# Side-chain edits in a minibinder against methylated-DNA--protein-cysteine methyltransferase

The starting design was a 72-residue, three-helix minibinder set against a surface of helices and loops on methylated-DNA--protein-cysteine methyltransferase, a DNA repair protein. All structures and binding outcomes here were computed, not measured.

Target sequence: MLKPLHGHGVIMRRMYYYQTPIGKIGMAEEDGFITNLWFPGTPAPVDADLWETPVLKRAAKQLGGYFAGGKHPFTVPLAPKGTEFMQSVWAELQKIPCGTTVSYQEIACRVGKKNAARAVGLANNKNPIPILIPCHRVIGKNGQLTGYRGGLAMKQKLLDLEKSG

Starting design: SPGLTEEQDYHIDLRIFEELEAEARAIGHDEDDIDAVLDVMFKHADAPDFTEILRRLKKEGLAAMRAAKAAQ

Co-folded model of the target and the binder:
């Protein structure tokens, strides 16, 4: 029996790229669940084979509808990796309707930790599946765009898209 | 002004996270190891002194990570 694989692993994920009005985005999935979405110009955040799967096609179709002005919620299955607190924040983000925004403080209240607005900001920044988990819909109490993994220009662009319908 | 304090705290906390991640990777730890430290940090999400807790846990986490790599 030869030596087992060390660090030269079997790639467990599949990824694919899709052209959108915001540029070429990447998405990854594992076991039929979307795990990552990354913005144009950034390297893939995970090791994955380049192979379009049915759930990636489904996610891309729903994104196409979103960029065309559709306001229906995304229904493709998601499995973002993260801590228990981050998972609780991301679950609340998914409840924010398209075309609306909430404050970091409001999300903190919704997760039952009224003093955690700052930790919510960190969890928001760590969101591995932006757009599908709408972290761009969380803004400062005075309307300020505090931060965004894809940059503040991208955050504003997504918010503007959602308001134009 | 009152509006800048919340934004300033966010950027301080974000920098602590980014430094933890960069230093952990430079030591040779992966995302699972980093997430374990983040999990401990987020247990304190409701604490009024969150930034000071983050600074302490980053220092302790990186020390533990260095010790673990030295033992390999």
């Amino acid at each position: 029996m030869l030596k087992p694989l060390h660090g030269h692993g079997v790639i467990m994920r599949r990824m694919y790229y899709y052209q959108t009005p915001i540029g070429k985005i990447g998405m990854a999935e594992e076991d039929g669940f979307i795990t990552n979405l990354w913005f144009p110009g950034t390297p893939a955040p995970v090791d994955a084979d380049l192979w379009e799967t049915p759930v990636l096609k489904r996610a891309a179709k729903q994104l196409g509808g979103y960029f065309a002005g559709g306001k229906h919620p995304f229904t493709v299955p998601l499995a973002p990796k993260g801590t228990e607190f981050m998972q609780s924040v991301w679950a609340e983000l998914q409840k924010i309707p398209c075309g609306t925004t909430v404050s970091y403080q409001e999300i903190a209240c919704r997760v039952g930790k009224k003093n955690a607005a700052r930790a919510v900001g960190l969890a928001n920044n760590k969101n591995p599946i932006p757009i599908l988990i709408p972290c761009h819909r969380v803004i400062g109490k005075n309307g300020q765009l505090t931060g965004y993994r894809g940059g503040l220009a991208m955050k504003q662009k997504l918010l503007d898209l959602e308001k134009s319908g | 002004s009152p509006g800048l304090t919340e934004e300033q705290d966010y950027h301080i906390d974000l920098r602590i996270f980014e430094e933890l991640e960069a230093e952990a990777r430079a030591i040779g730890h992966d995302e699972d190891d980093i997430d374990a430290v983040l999990d401990v940090m987020f247990k304190h999400a409701d604490a009024p002194d969150f930034t000071e807790i983050l600074r302490r846990l980053k220092k302790e986490g990186l020390a533990a990570m260095r010790a673990a790599k030295a033992a390999q």

Binder helix 1 lay along the target helix that carries R118, L122 and K126. Helix 2 crossed the target stretch from K81 to M86, the loop after it reached target F85, K113 and N115, and helix 3 began beside target R118, A119 and L122. Each design below was made from the best one so far, called the parent, and compared with it.

## 1. A45->M

Binder A45, in the loop after helix 2, rested against target F85. The predicted effect of methionine was strongly negative, and the edit was dropped. The variant could not be placed on the target with confidence, so it offered no reliable contacts to inspect. A plausible reading is that the space beside F85 accommodates a methyl group much more easily than a long side chain.

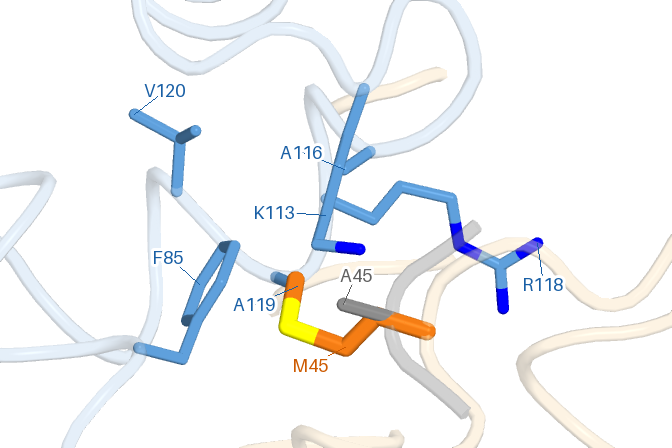
A45->M laid onto the parent's pose, with the old side chain in gray, the new one in orange and target residues, including F85, K113 and A116, in blue. The close-ups each come from a single predicted structure, whose polar contacts are dashed; the text goes by what most predictions agree on, which may be fewer bonds.

## 2. D35->I

On binder helix 2, D35 formed a salt bridge with target K81. The isoleucine design ranked higher and became the parent.

I35 lay against target K81, G82 and T83. Nearby, binder E31 came into contact with K81 and binder D39 gained a hydrogen bond to the backbone of target E84. Farther off, binder Y10 reached target L122, while binder D46 lost its contact with K113 and its hydrogen bond to N115, and binder F50 left R118. Exposed salt bridges compete with water and often contribute little, so covering this target loop with a branched hydrophobic side chain was probably the better trade.

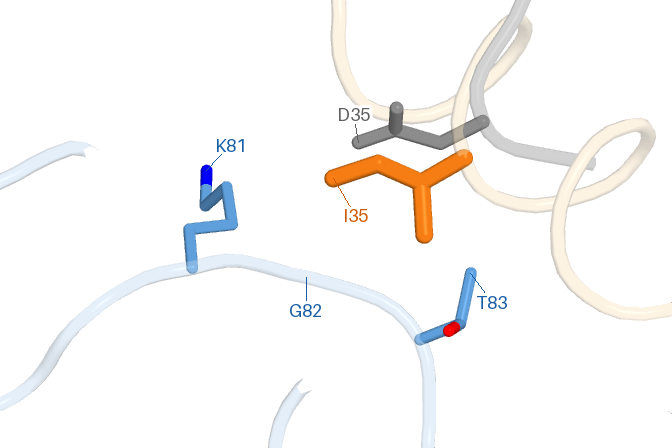
D35->I with target K81, G82 and T83.

## 3. F17->W

Binder F17, on helix 1, leaned on target L122 and K126. Enlarging the ring was predicted to be neutral, so phenylalanine stayed. W17 kept both neighbors and reached target M86, and binder E18 paired with K126, but binder F42 lost touch with T83 and M86. The tryptophan may simply have taken over surface that the binder already covered.

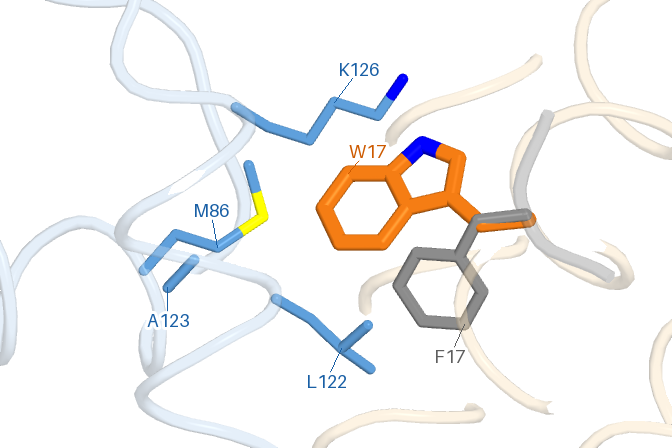
F17->W with target M86, L122, A123 and K126.

## 4. D32->W

D32, on binder helix 2, was another salt-bridge partner of target K81. With tryptophan there, the design ranked about level with the parent, which was retained. The indole rested against K81, and binder E31 formed a salt bridge to that lysine. A neighboring acid stepping in could explain why removing the charge cost so little.

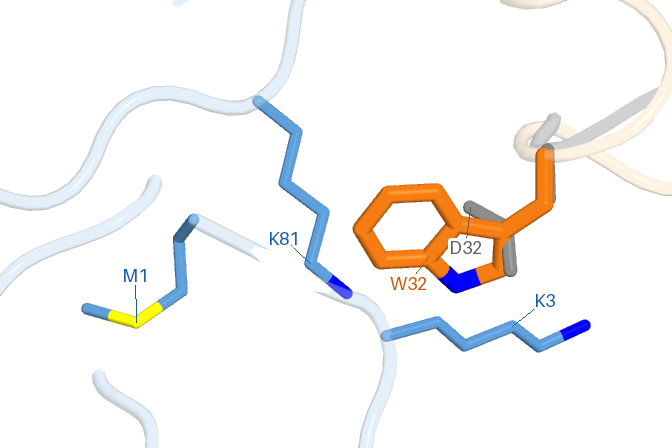
D32->W with target M1, K3 and K81.

## 5. A45->K

This edit put a long, positively charged side chain in place of the binder's loop alanine next to target F85. It was predicted to be deleterious and was not kept.

K45 touched target F85, K113 and A116, bringing its charge close to that of K113. Hydrogen bonds from binder D39 to target E84 and from binder T51 to target R118 disappeared. Repulsion may have contributed, but uncharged methionine had also fared poorly here, so excess size is the likelier shared cause.

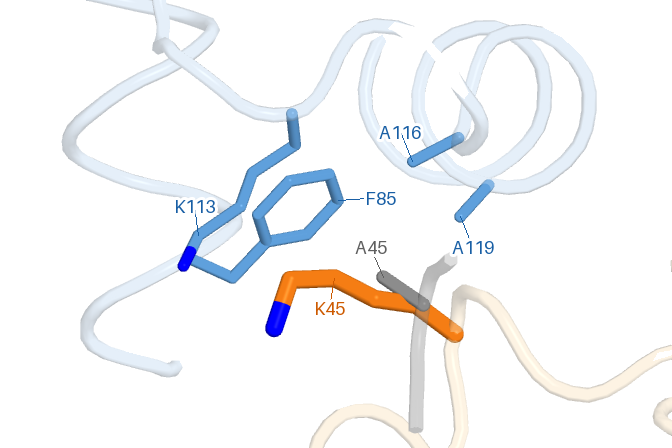
A45->K with target F85, K113, A116 and A119.

## 6. E21->D

Binder E21 reached from helix 1 to make a salt bridge with target K126. Aspartate, with the same charge on a shorter arm, ranked lower, and the parent kept glutamate. D21 made no lasting contact with the target, and among other shifts binder D39 lost its hydrogen bond to target E84. Reach appeared to matter as well as charge, with glutamate's extra methylene needed to span the gap to K126.

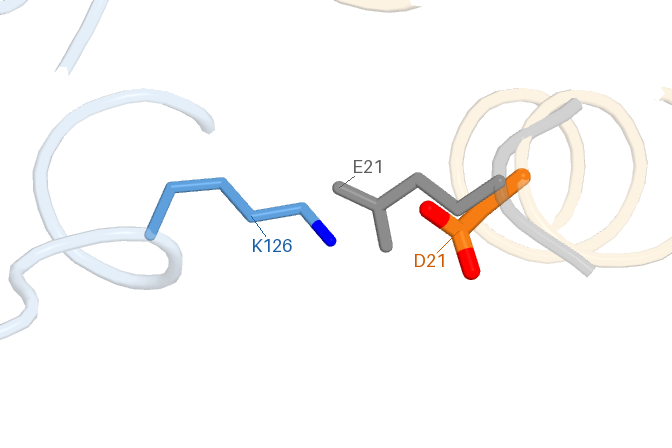
E21->D with target K126.

## 7. F42->V

F42, on binder helix 2, sat among target T83, F85, M86, A119 and L122. Valine was predicted to be very harmful and was discarded. No dependable bound arrangement emerged for this variant. The phenyl ring had joined the two main stretches of the target site, and a small branched side chain would presumably leave much of that hydrophobic space empty.

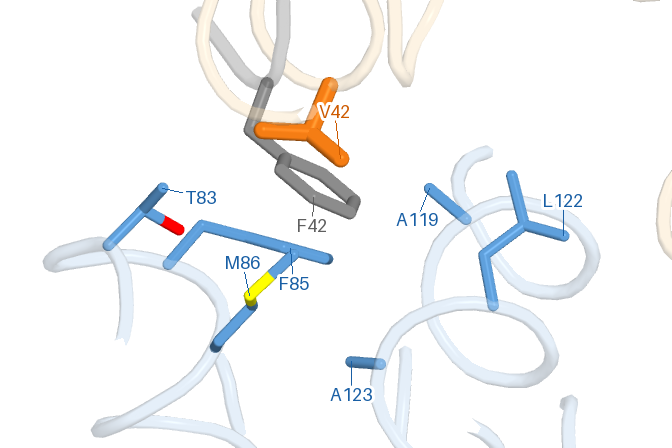
F42->V with target T83, F85, M86, A119, L122 and A123.

## 8. D13->Y

Binder D13, on helix 1, made a salt bridge with target R118 and also touched L122. The predicted effect of tyrosine was negative, leaving the parent unchanged. Y13 lay against target R118 and A119 without the charge pairing. Binder T51 also lost its hydrogen bond to R118, and binder F50 came off L122, suggesting that the ring both removed a useful salt bridge and disturbed the seating of helix 3.

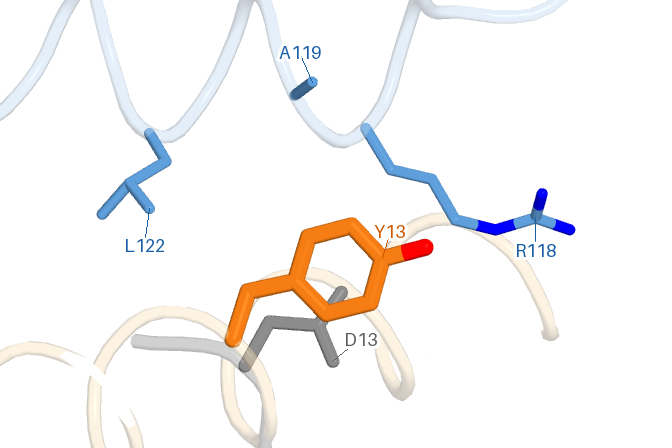
D13->Y with target R118, A119 and L122.

## 9. E18->D

E18, on binder helix 1, only grazed target K126. Shortening it was predicted to be harmless but no help, and the edit was not carried forward. D18 formed a salt bridge with K126, and binder E31 formed one with target R13. Since K126 already had binder E21 as a partner, another acid may have had little to add.

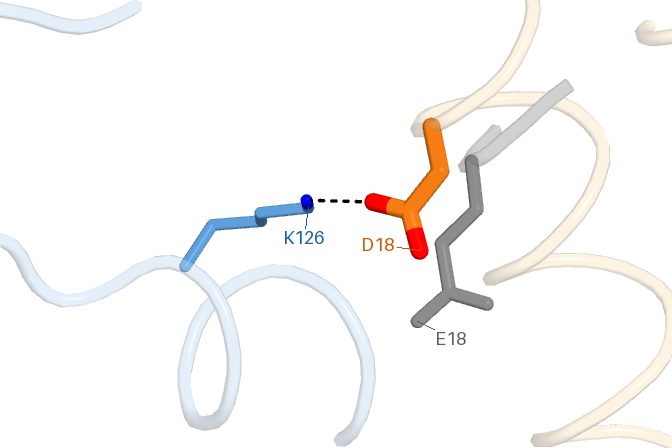
E18->D with target K126.

## 10. F42->W

Here a larger aromatic replaced the helix 2 phenylalanine nestled among target T83, F85, M86, A119 and L122. The design ranked far lower, so F42 remained.

W42 kept all those neighbors and added target A123, and the contacts alone do not explain the drop. Taken with the valine result, it suggests a pocket closely matched to phenylalanine, where an indole could fit only with strain.

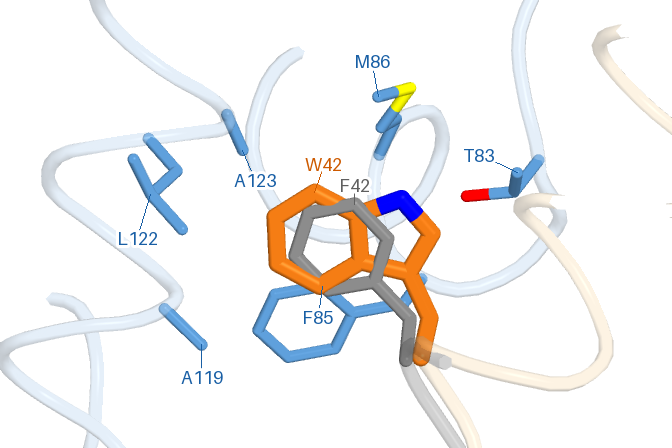
F42->W with target T83, F85, M86, A119, L122 and A123.

## 11. D39->F

Binder D39, on helix 2, touched target T83 and hydrogen-bonded to the backbone of E84, despite lying near that glutamate's negative charge. Phenylalanine was predicted to be severely deleterious and was rejected. The modelling did not settle on a trustworthy complex. A small carboxylate can accept a hydrogen bond from a backbone amide, whereas a phenyl ring cannot and needs more room. Those costs probably outweighed any relief from charge repulsion.

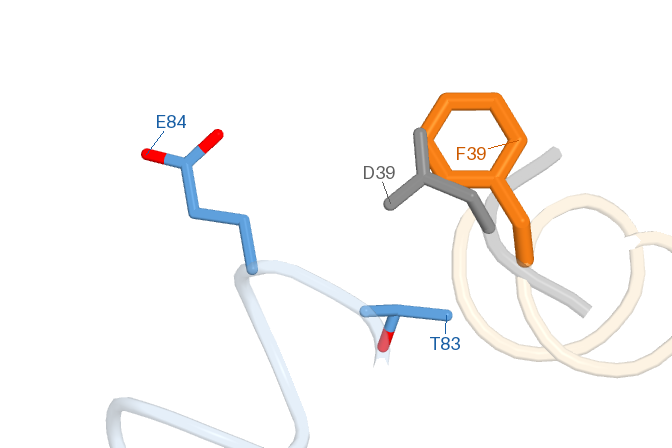
D39->F with target T83 and E84.

## 12. E7->T

Near the start of binder helix 1, E7 made only glancing contact with target Q144. Threonine had essentially no predicted effect, and the parent stood. T7 brushed target T146 just as lightly, as might be expected of a position on the rim of the interface.

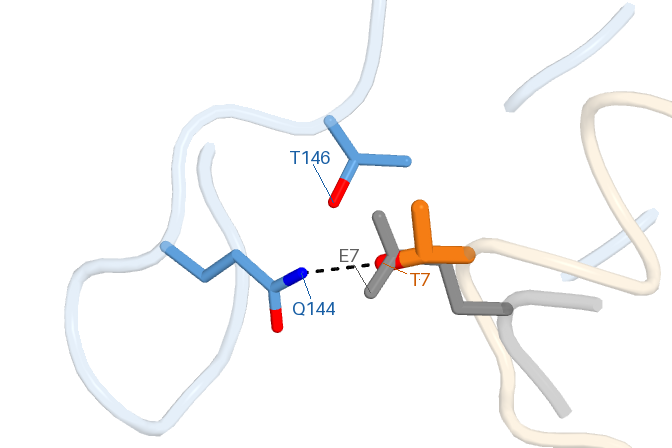
E7->T with target Q144 and T146.

## 13. D13->F

Phenylalanine replaced the helix 1 aspartate that paired with target R118 and touched L122. This edit was predicted to be very harmful and was set aside.

F13 contacted only R118. As with tyrosine, binder F50 lost target L122 and binder T51 lost its hydrogen bond to R118. New contacts elsewhere, such as binder L38 with target T83, did not compensate. Both aromatic results point to a need for a small acid here, although the contacts do not clearly show why phenylalanine suffered more.

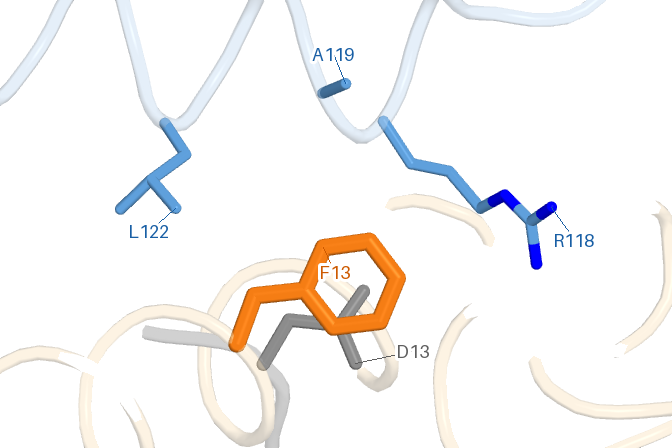
D13->F with target R118, A119 and L122.

## 14. D9->L

Binder D9, a helical turn from D13, lay against target R118 and formed its own salt bridge with it. Leucine was predicted to be beneficial, and this design, which also carried I35, became the parent.

L9 stayed against R118, binder Y10 joined it there, and binder E6 gained a salt bridge to the same arginine. Arginine offers a hydrocarbon stem as well as a charged tip. The gain probably came from better nonpolar cover for R118 while binder E6 and D13 satisfied its charge.

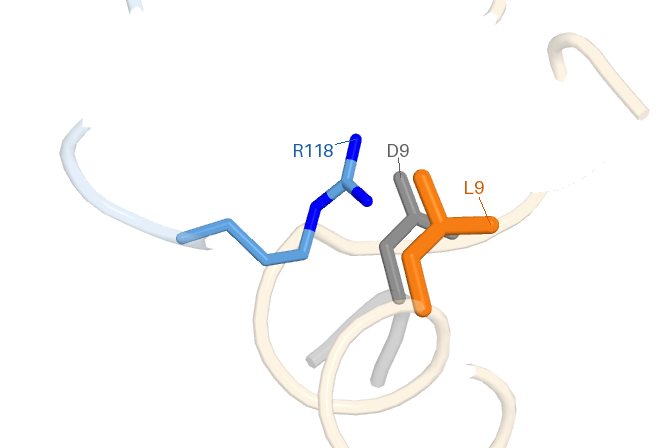
D9->L with target R118.

## 15. E31->Q

In the new parent, E31 on binder helix 2 paired with target R13 and touched K81. Swapping the acid for an amide was predicted to be neutral, and the edit was not adopted. Q31 had no persistent target contact, which implies that these peripheral interactions had been worth little.

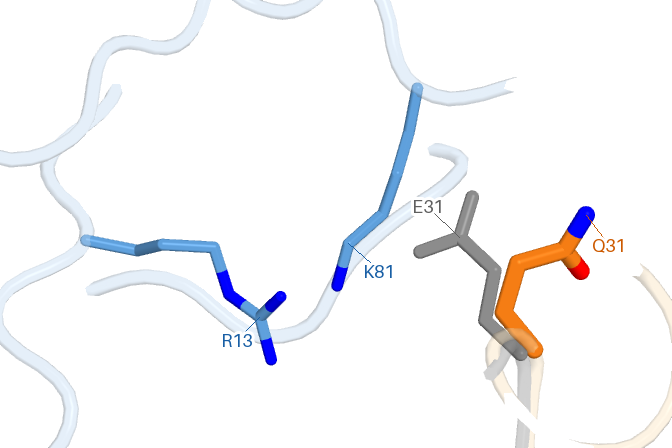
E31->Q with target R13 and K81.

## 16. E18->N

Binder E18, still just skimming target K126 from helix 1, was changed to a shorter, uncharged residue. The design ranked about the same as the parent and did not replace it. N18 made a hydrogen bond to K126. As with aspartate at this position, a more definite contact brought no clear advantage, perhaps because binder E21 already engaged the lysine.

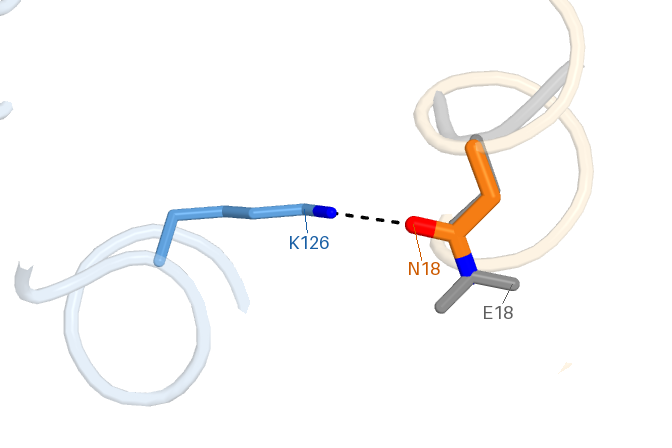
E18->N with target K126.

## 17. L14->S

L14, on binder helix 1, rested on target L122 and N125. Serine was predicted to be harmless, with no gain, so leucine stayed. S14 retained only a faint contact with L122. The leucine's packing was apparently dispensable, possibly because binder Y10, D13, F17 and F50 also surrounded L122.

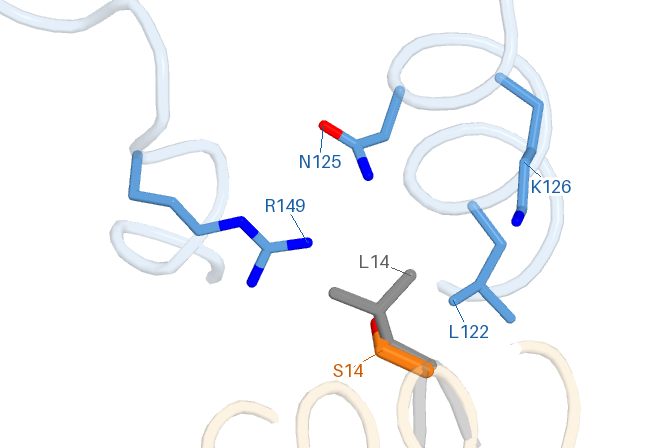
L14->S with target L122, N125, K126 and R149.

## The final design and what the target wants

The best design overall was design 14, carrying D9->L/D35->I. It ranked far higher than the starting design, and its interface was predicted with confidence.

Final design: SPGLTEEQLYHIDLRIFEELEAEARAIGHDEDDIIAVLDVMFKHADAPDFTEILRRLKKEGLAAMRAAKAAQ

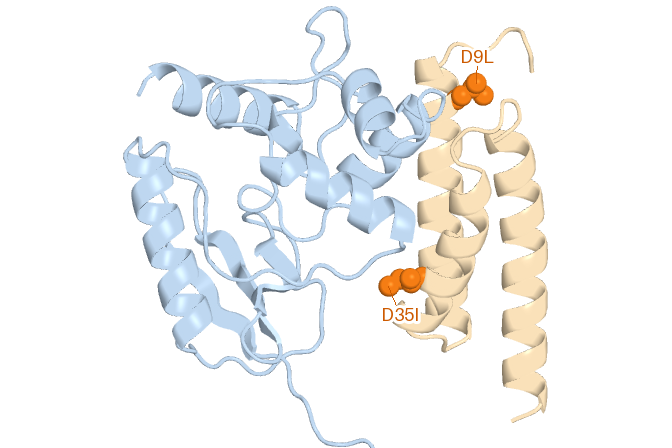
The whole final complex, with the target in pale blue, the binder in pale orange and the changed side chains, L9 and I35, as orange spheres.

The predictions favor a closely fitted hydrophobic center. Binder position 42 is best served by phenylalanine against target T83, F85, M86 and A119, since both a smaller and a larger side chain ranked far lower. Position 45, beside target F85, favors a residue as small as alanine.

Around that center, the predictions favor acids of particular lengths: aspartate at 13 for target R118, aspartate at 39 for the backbone of target E84, and glutamate at 21 to reach target K126. Aliphatic side chains are preferred at 9, against target R118, and at 35, over target K81 to T83. In both places, other binder acids remained available to pair with the target's positive charge.

Binder positions 7, 14, 17, 18, 31 and 32 tolerated the edits tried without a predicted benefit, even when new contacts appeared. The changes to avoid, by these predictions, are resizing F42, lengthening A45, shortening E21, and putting an aromatic ring in place of D13 or D39.